# A Minibinder Against a Pseudomonas Lysozyme Inhibitor Domain

The target was the C-type lysozyme inhibitor domain-containing protein of Pseudomonas sp. PA15(2017).

Target sequence: MPAAALVAACMIQVGCGSAPEERFELPGAGPTEIEKSTYQCEGGTTVAVTYANRGDTSVTLLTPPDEKEVLLVRVIAASGAKYVGDRYEWWTKGDSASYTKYADEEISLQCVETK

Starting binder sequence: GKLSEEEREYFRKKLYYNFEEFPEEVGIDNWKKYSEKELKKIQLEGFEKYFNPKILTRKDKLFLEYLKEN

The predicted pose of the binder on its target:
Amino acid sequence: MPAAALVAACMIQVGCGSAPEERFELPGAGPTEIEKSTYQCEGGTTVAVTYANRGDTSVTLLTPPDEKEVLLVRVIAASGAKYVGDRYEWWTKGDSASYTKYADEEISLQCVETK
Amino acid sequence: GKLSEEEREYFRKKLYYNFEEFPEEVGIDNWKKYSEKELKKIQLEGFEKYFNPKILTRKDKLFLEYLKEN
Repeated sequence: MPAAALVAACMIQVGCGSAPEERFELPGAGPTEIEKSTYQCEGGTTVAVTYANRGDTSVTLLTPPDEKEVLLVRVIAASGAKYVGDRYEWWTKGDSASYTKYADEEISLQCVETK
Repeated sequence: GKLSEEEREYFRKKLYYNFEEFPEEVGIDNWKKYSEKELKKIQLEGFEKYFNPKILTRKDKLFLEYLKEN
């Protein structure tokens, strides 16, 4: 019984094959609104951010300098928009934002939107 | 649109919470001396200064409507 035949049988006939990709959608009504921005940060660093809002749900995908993309979730703030996740904080105020990475030493950068 | 009574009460509580819990962000420390109308004006000015209109959520937009009511 070849291993390829077992995989094909699961995928084709009984619904147990290549399971459909489990998808996670943001909760909320209506479409997910996407806004992409690039920021110039202290030290010559560029940070890319993708903002995604669906109804009341708000998240961002942040690409830290020389690192892979991370997901941040919007949290309560009285001013601007603050997003947190893992060891990162991204806090926007108008065209500016602060980037914070919590590591052995805290890294903080002040950033300004370029587009 | 016009806010429902329930929505208005929710945003009034949010307004007071912002001034109580984040005094450094809102910039005053004796918020209880101010009327609701005065606090809405202060919050609206901060909102317009510090929020990017391209990334507002539905609740942000409704809060803005609440802040603009007289």

All structures and binding outcomes described here were computed by a prediction model rather than measured.

## 1. Candidate E25->Y

The binder's loop residue E25 hydrogen-bonded to the target's A78 backbone and to S79, and lay against A78 and W91. The replacement E25->Y was expected to weaken the complex. The model could not place this candidate reliably. A bulky phenol probably could not reproduce the hydrogen bonds that the carboxylate accepted from the target's loop.

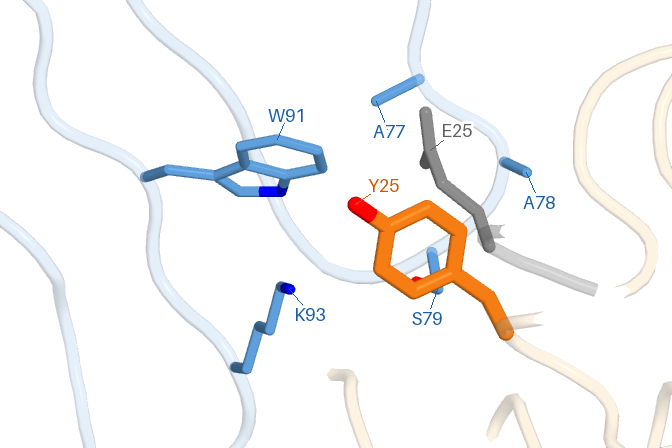
E25->Y beside target A77, A78, S79, W91 and K93, with the old side chain gray, the new one orange and target residues blue. Dashes in these pictures mark polar contacts in a single prediction; the text goes by what most predictions agree on, which may be fewer bonds.

## 2. Candidate N18->L

In the binder's first helix, N18 rested against the target's A78. For N18->L, the predicted binding verdict was favorable, and this became the best design so far. Leucine kept that contact and also reached target I76. Both partners are nonpolar, so a hydrocarbon side chain probably suited them better than an amide of similar size.

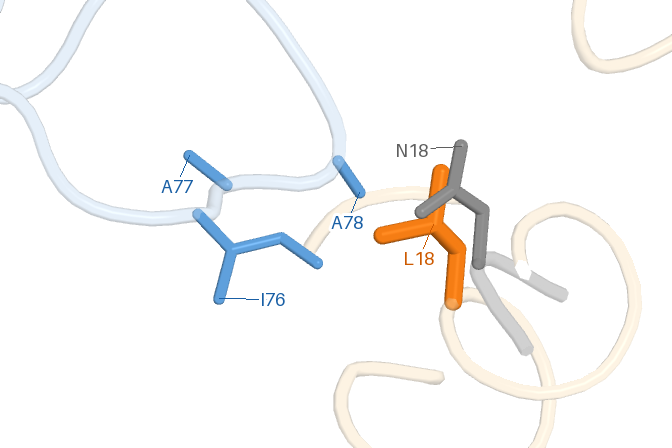
N18->L with target residues I76, A77 and A78.

## 3. Candidate K59->I

K59, in the binder's third helix, lay against the target's D56. With K59->I introduced, binding was predicted to weaken greatly, and no dependable pose emerged. Isoleucine is uncharged and branches close to the backbone, so it may have fitted poorly where a flexible, positive side chain had neighbored an acidic residue.

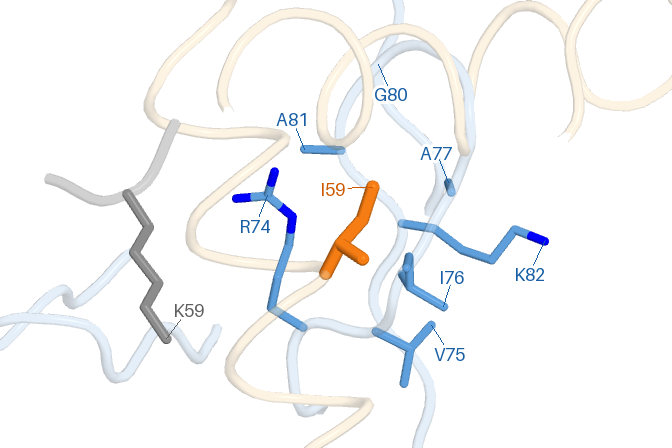
K59->I, laid onto the earlier design's pose, with target residues R74, V75, I76, A77, G80, A81 and K82.

## 4. Candidate R58->M

Also in the third helix, the binder's R58 formed a salt bridge with target D56. R58->M was expected to leave the complex about as stable as the best design so far, and it was not adopted. Methionine only grazed the target's G55 and D56, which suggested that this salt bridge contributed little overall.

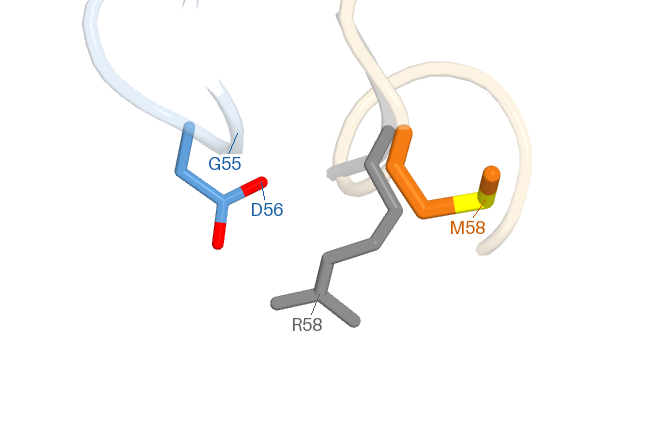
R58->M with target residues G55 and D56.

## 5. Candidate E65->K

E65, farther along the binder's third helix, had no lasting contact with the target. The computed verdict on the charge reversal E65->K was neutral, and glutamate stayed. Lysine found no steady partner either, so the position was probably too far from the interface for its charge to matter.

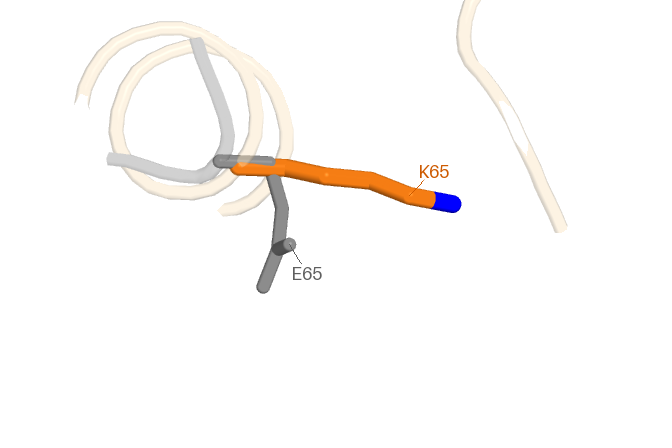
E65->K, with no target residue close enough to be drawn.

## 6. Candidate K54->R

The binder's loop residue K54 leaned on target E35 and formed salt bridges with E35 and E113. With K54->R in place, binding was predicted to stay about the same, and lysine was retained. Arginine reproduced these contacts. The acidic patch appeared to accept either long, positively charged side chain.

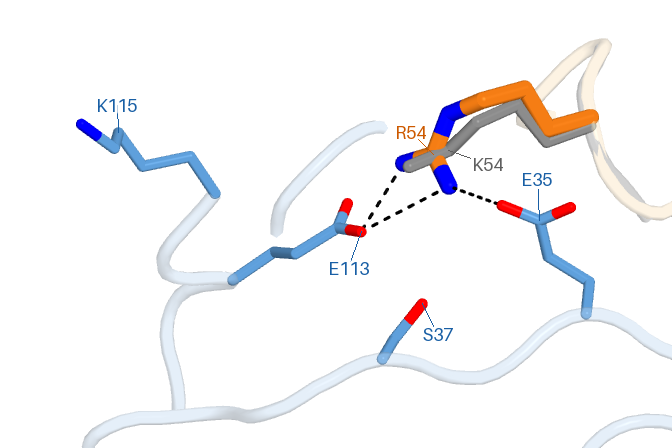
K54->R with target residues E35, S37, E113 and K115.

## 7. Candidate D60->Q

D60, in the binder's third helix, made a salt bridge with R74 on a target strand. D60->Q was expected to weaken the complex severely. The candidate's position on the target was uncertain. Glutamine removed the negative charge and lengthened the side chain, and either change could have disrupted the pairing with arginine.

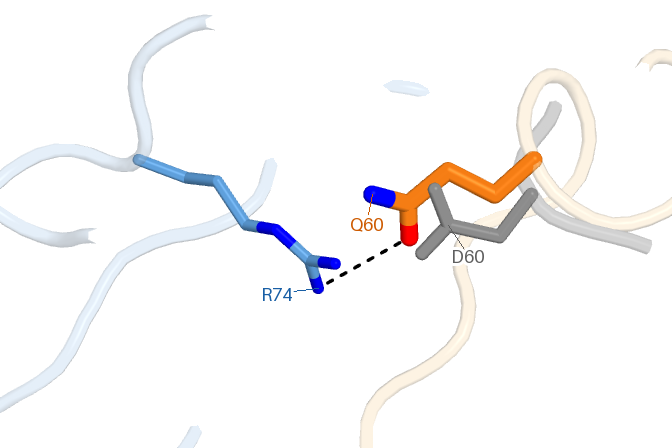
D60->Q with target residue R74.

## 8. Candidate L18->F

The leucine carried forward at binder position 18 touched the target's I76 and A78. For L18->F, the modelled verdict was unfavorable. Phenylalanine kept both contacts and added target A77, so the contacts alone did not explain the loss. Its rigid ring may have fitted this small nonpolar surface less comfortably than leucine.

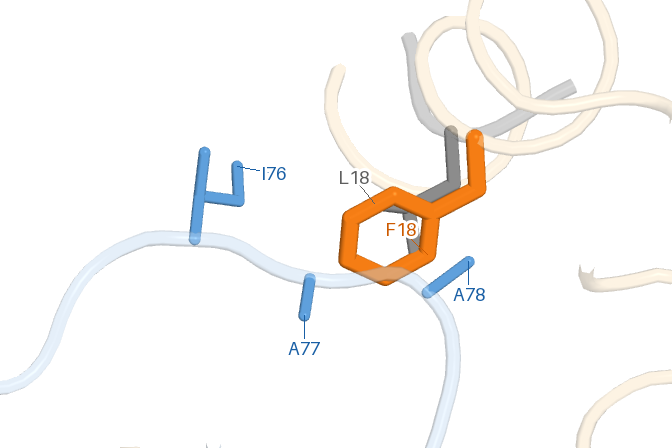
L18->F with target residues I76, A77 and A78.

## 9. Candidate F22->M

F22, in the loop after the binder's first helix, sat against target I76. On introducing F22->M, binding was predicted to become much weaker, and the model found no convincing placement. Since methionine is also hydrophobic, nonpolar character alone seemed insufficient. The broad ring may have been needed to cover I76 or to brace the binder's own loop.

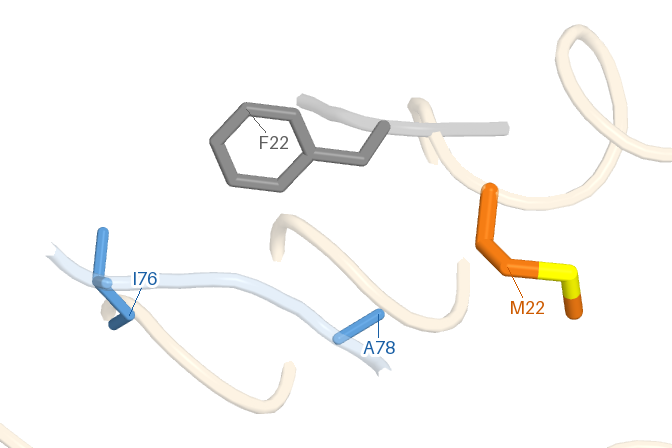
F22->M with target residues I76 and A78.

## 10. Candidate D60->N

The binder's D60, paired with target R74, was next exchanged for an amide of nearly the same shape. D60->N was expected to weaken the complex, though less than glutamine had.

Asparagine formed a hydrogen bond to R74 in place of the salt bridge. The backbone of binder I55 also gained a hydrogen bond to R74, but I55 lost its contact with target E35, and binder K54 lost its salt bridge to that residue. Together, the two amides suggested that negative charge mattered here, and that aspartate's length preserved only part of the interaction.

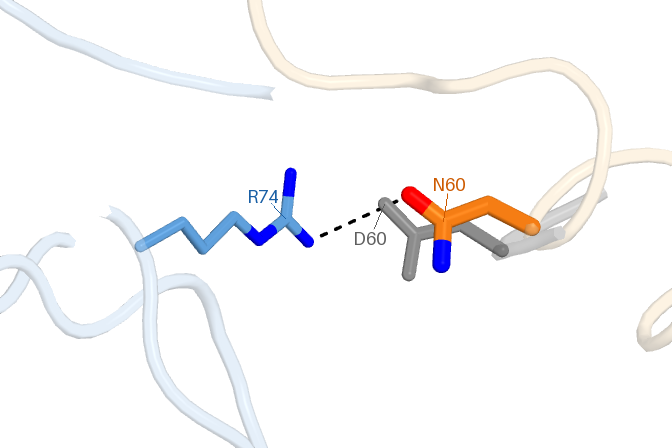
D60->N with target residue R74.

## 11. Candidate G46->L

G46, in the binder's second helix, made no regular contact with the target. The predicted verdict on G46->L was favorable, making this the best design so far, with leucines at both 18 and 46. The new side chain only brushed target A78, which hardly accounted for the gain. Leucine favors helices far more than glycine does, so it may have steadied the binder itself.

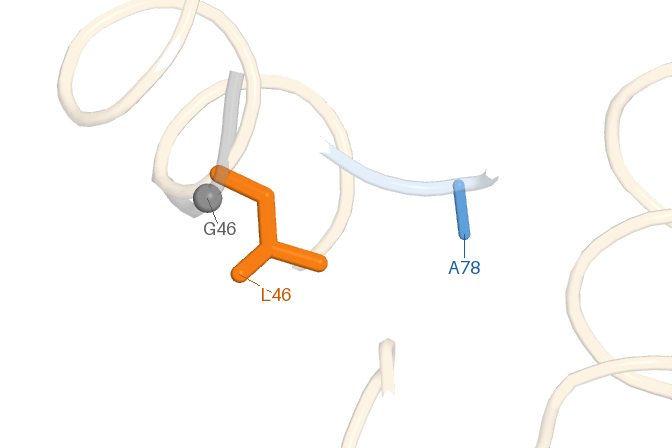
G46->L with target residue A78.

## 12. Candidate K54->H

In the best design so far, binder K54 lay against target E35 and formed a salt bridge with E113. With K54->H introduced, binding was predicted to weaken sharply. Histidine hydrogen-bonded to both glutamates and touched the target's Y51, but made no salt bridge. It is shorter than lysine and mostly uncharged at neutral pH. Given that arginine had been tolerated, the site appeared to need a positive charge with a long reach.

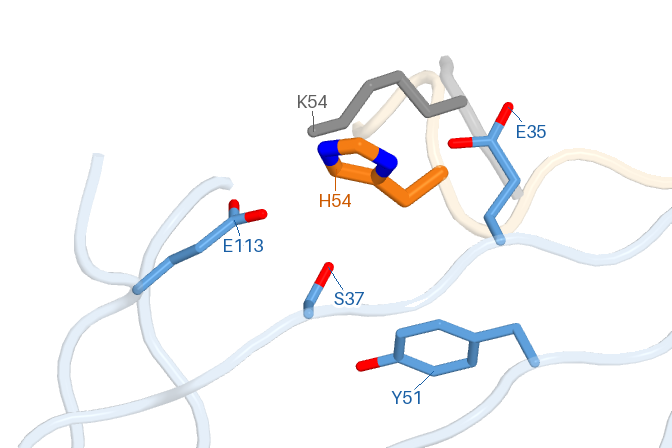
K54->H with target residues E35, S37, Y51 and E113.

## 13. Candidate E25->W

Binder E25 still hydrogen-bonded to the target backbone at A78 and S79 while touching A78 and W91. E25->W was expected to weaken the complex greatly. Tryptophan kept only the contact with A78. Elsewhere, binder F22 gained contact with target A77, while L18 lost contact with A78. The indole cannot stand in for a carboxylate as a hydrogen-bond acceptor, and its bulk probably disturbed the neighboring fit.

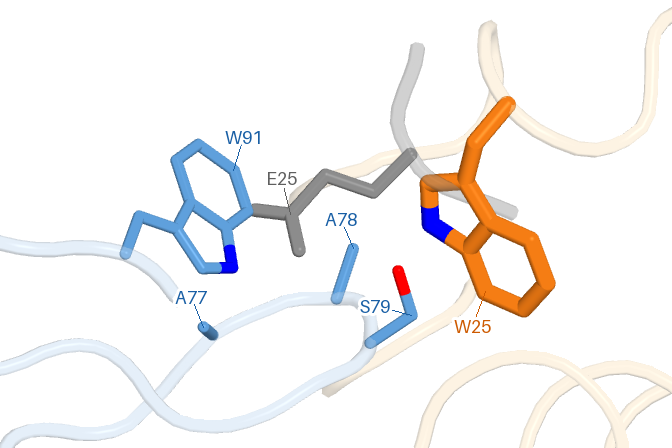
E25->W with target residues A77, A78, S79 and W91.

## 14. Candidate E25->T

The next replacement put a small polar residue where binder E25 met the target's A78, S79 and W91. For E25->T, the computed binding verdict was unfavorable. Threonine touched A78 but lost the hydrogen bonds and the contact with W91. Its hydroxyl was probably held too close to the binder to reach the target's backbone.

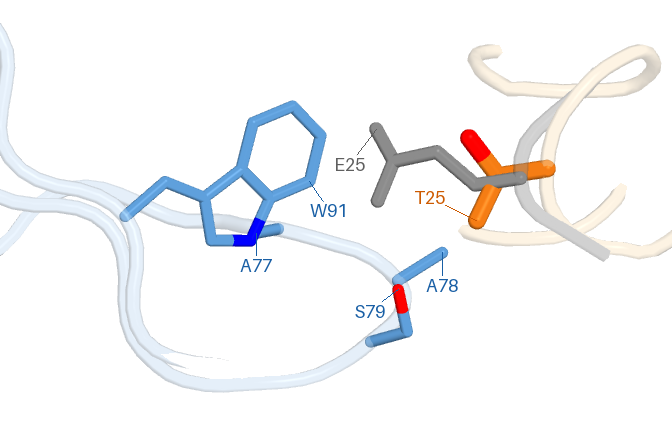
E25->T with target residues A77, A78, S79 and W91.

## 15. Candidate K14->Y

K14, in the binder's first helix, had no persistent target contact. With K14->Y introduced, binding was predicted to improve, and the tyrosine joined both leucines in the best design so far.

Its ring settled against target I76, which binder L18 no longer touched. Binder R58 also gained contact with target G55, including a hydrogen bond between their backbones. The aromatic ring probably covered the nonpolar I76 more effectively, although the shift at R58 could have contributed.

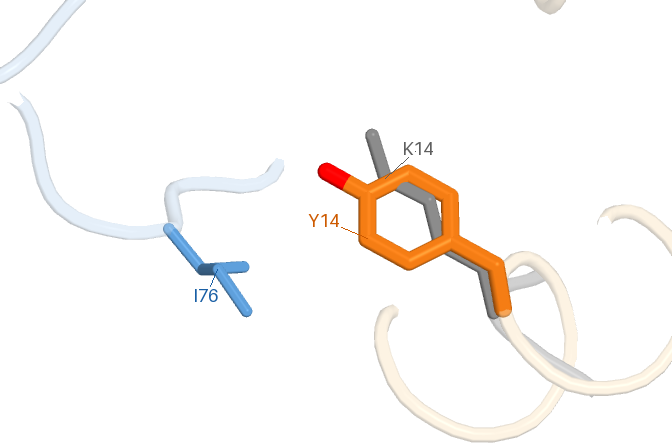
K14->Y with target residue I76.

## 16. Candidate L18->F

With Y14 and L46 now present, binder L18 touched only target A78. In this setting, L18->F was expected to weaken the complex. Phenylalanine again contacted the target's I76, A77 and A78, and again the wider contact did not account for the result. The agreement between two backgrounds suggested that the shape of the side chain mattered more than its spread.

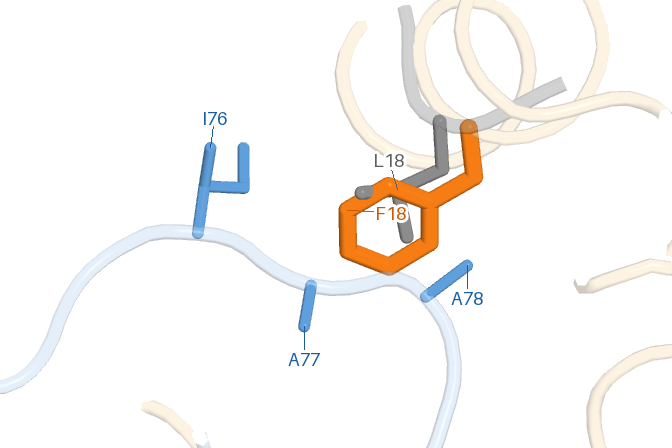
L18->F in the Y14 background, with target residues I76, A77 and A78.

## 17. Candidate E25->S

Binder E25 now lay against target A77, A78 and W91, and hydrogen-bonded to the A78 and S79 backbone and to the S79 side chain. The predicted verdict on E25->S was unfavorable. Serine made only glancing contact with A78, S79 and W91. Since large aromatics and small hydroxyl-bearing residues had all fallen short, the site probably depended on glutamate's combination of reach and hydrogen-bond acceptors.

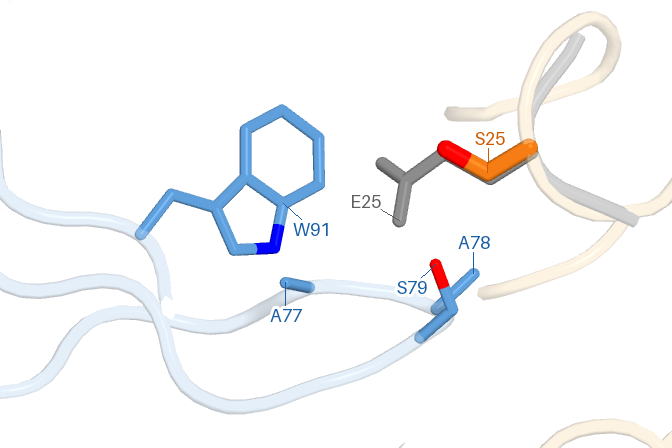
E25->S with target residues A77, A78, S79 and W91.

## What the Target Wanted from a Binder

The best design overall was candidate 15, carrying K14->Y, N18->L and G46->L. It was predicted to bind far better than the starting design, with a confidently modelled interface.

Final binder sequence: GKLSEEEREYFRKYLYYLFEEFPEEVGIDNWKKYSEKELKKIQLELFEKYFNPKILTRKDKLFLEYLKEN

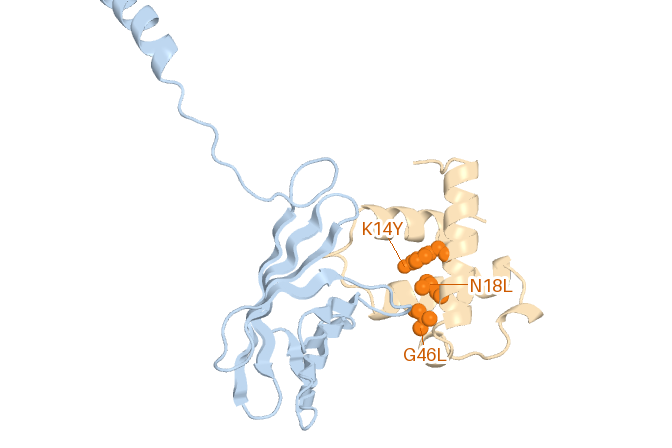
The whole final complex, with the target pale blue, the binder pale orange and the side chains that differ from the start as orange spheres.

The predictions favored nonpolar cover for the target's loop from I76 to A78: tyrosine at binder position 14, leucine at 18 and phenylalanine at 22. The same loop called for glutamate at binder position 25, hydrogen-bonding to the target's A78 and S79. Leucine was preferred to glycine at binder position 46, possibly for helix stability.

Around that loop, the predictions favored complementary charges. Binder position 54 needed lysine or arginine facing target E35 and E113, position 60 needed aspartate facing R74, and position 59 did better with lysine near D56. Binder positions 58 and 65 tolerated the replacements tried. The binder's Y17, Q43, Y50, F51 and I55 also contacted the target but were never varied, so their preferences remained unknown.

The replacements to avoid, according to the predictions, were aromatic or short polar residues at binder position 25, histidine at 54, neutral amides at 60, isoleucine at 59, methionine at 22 and phenylalanine at 18. Touching more of the target was not enough, and the favored side chains generally matched their partners in charge, length and shape.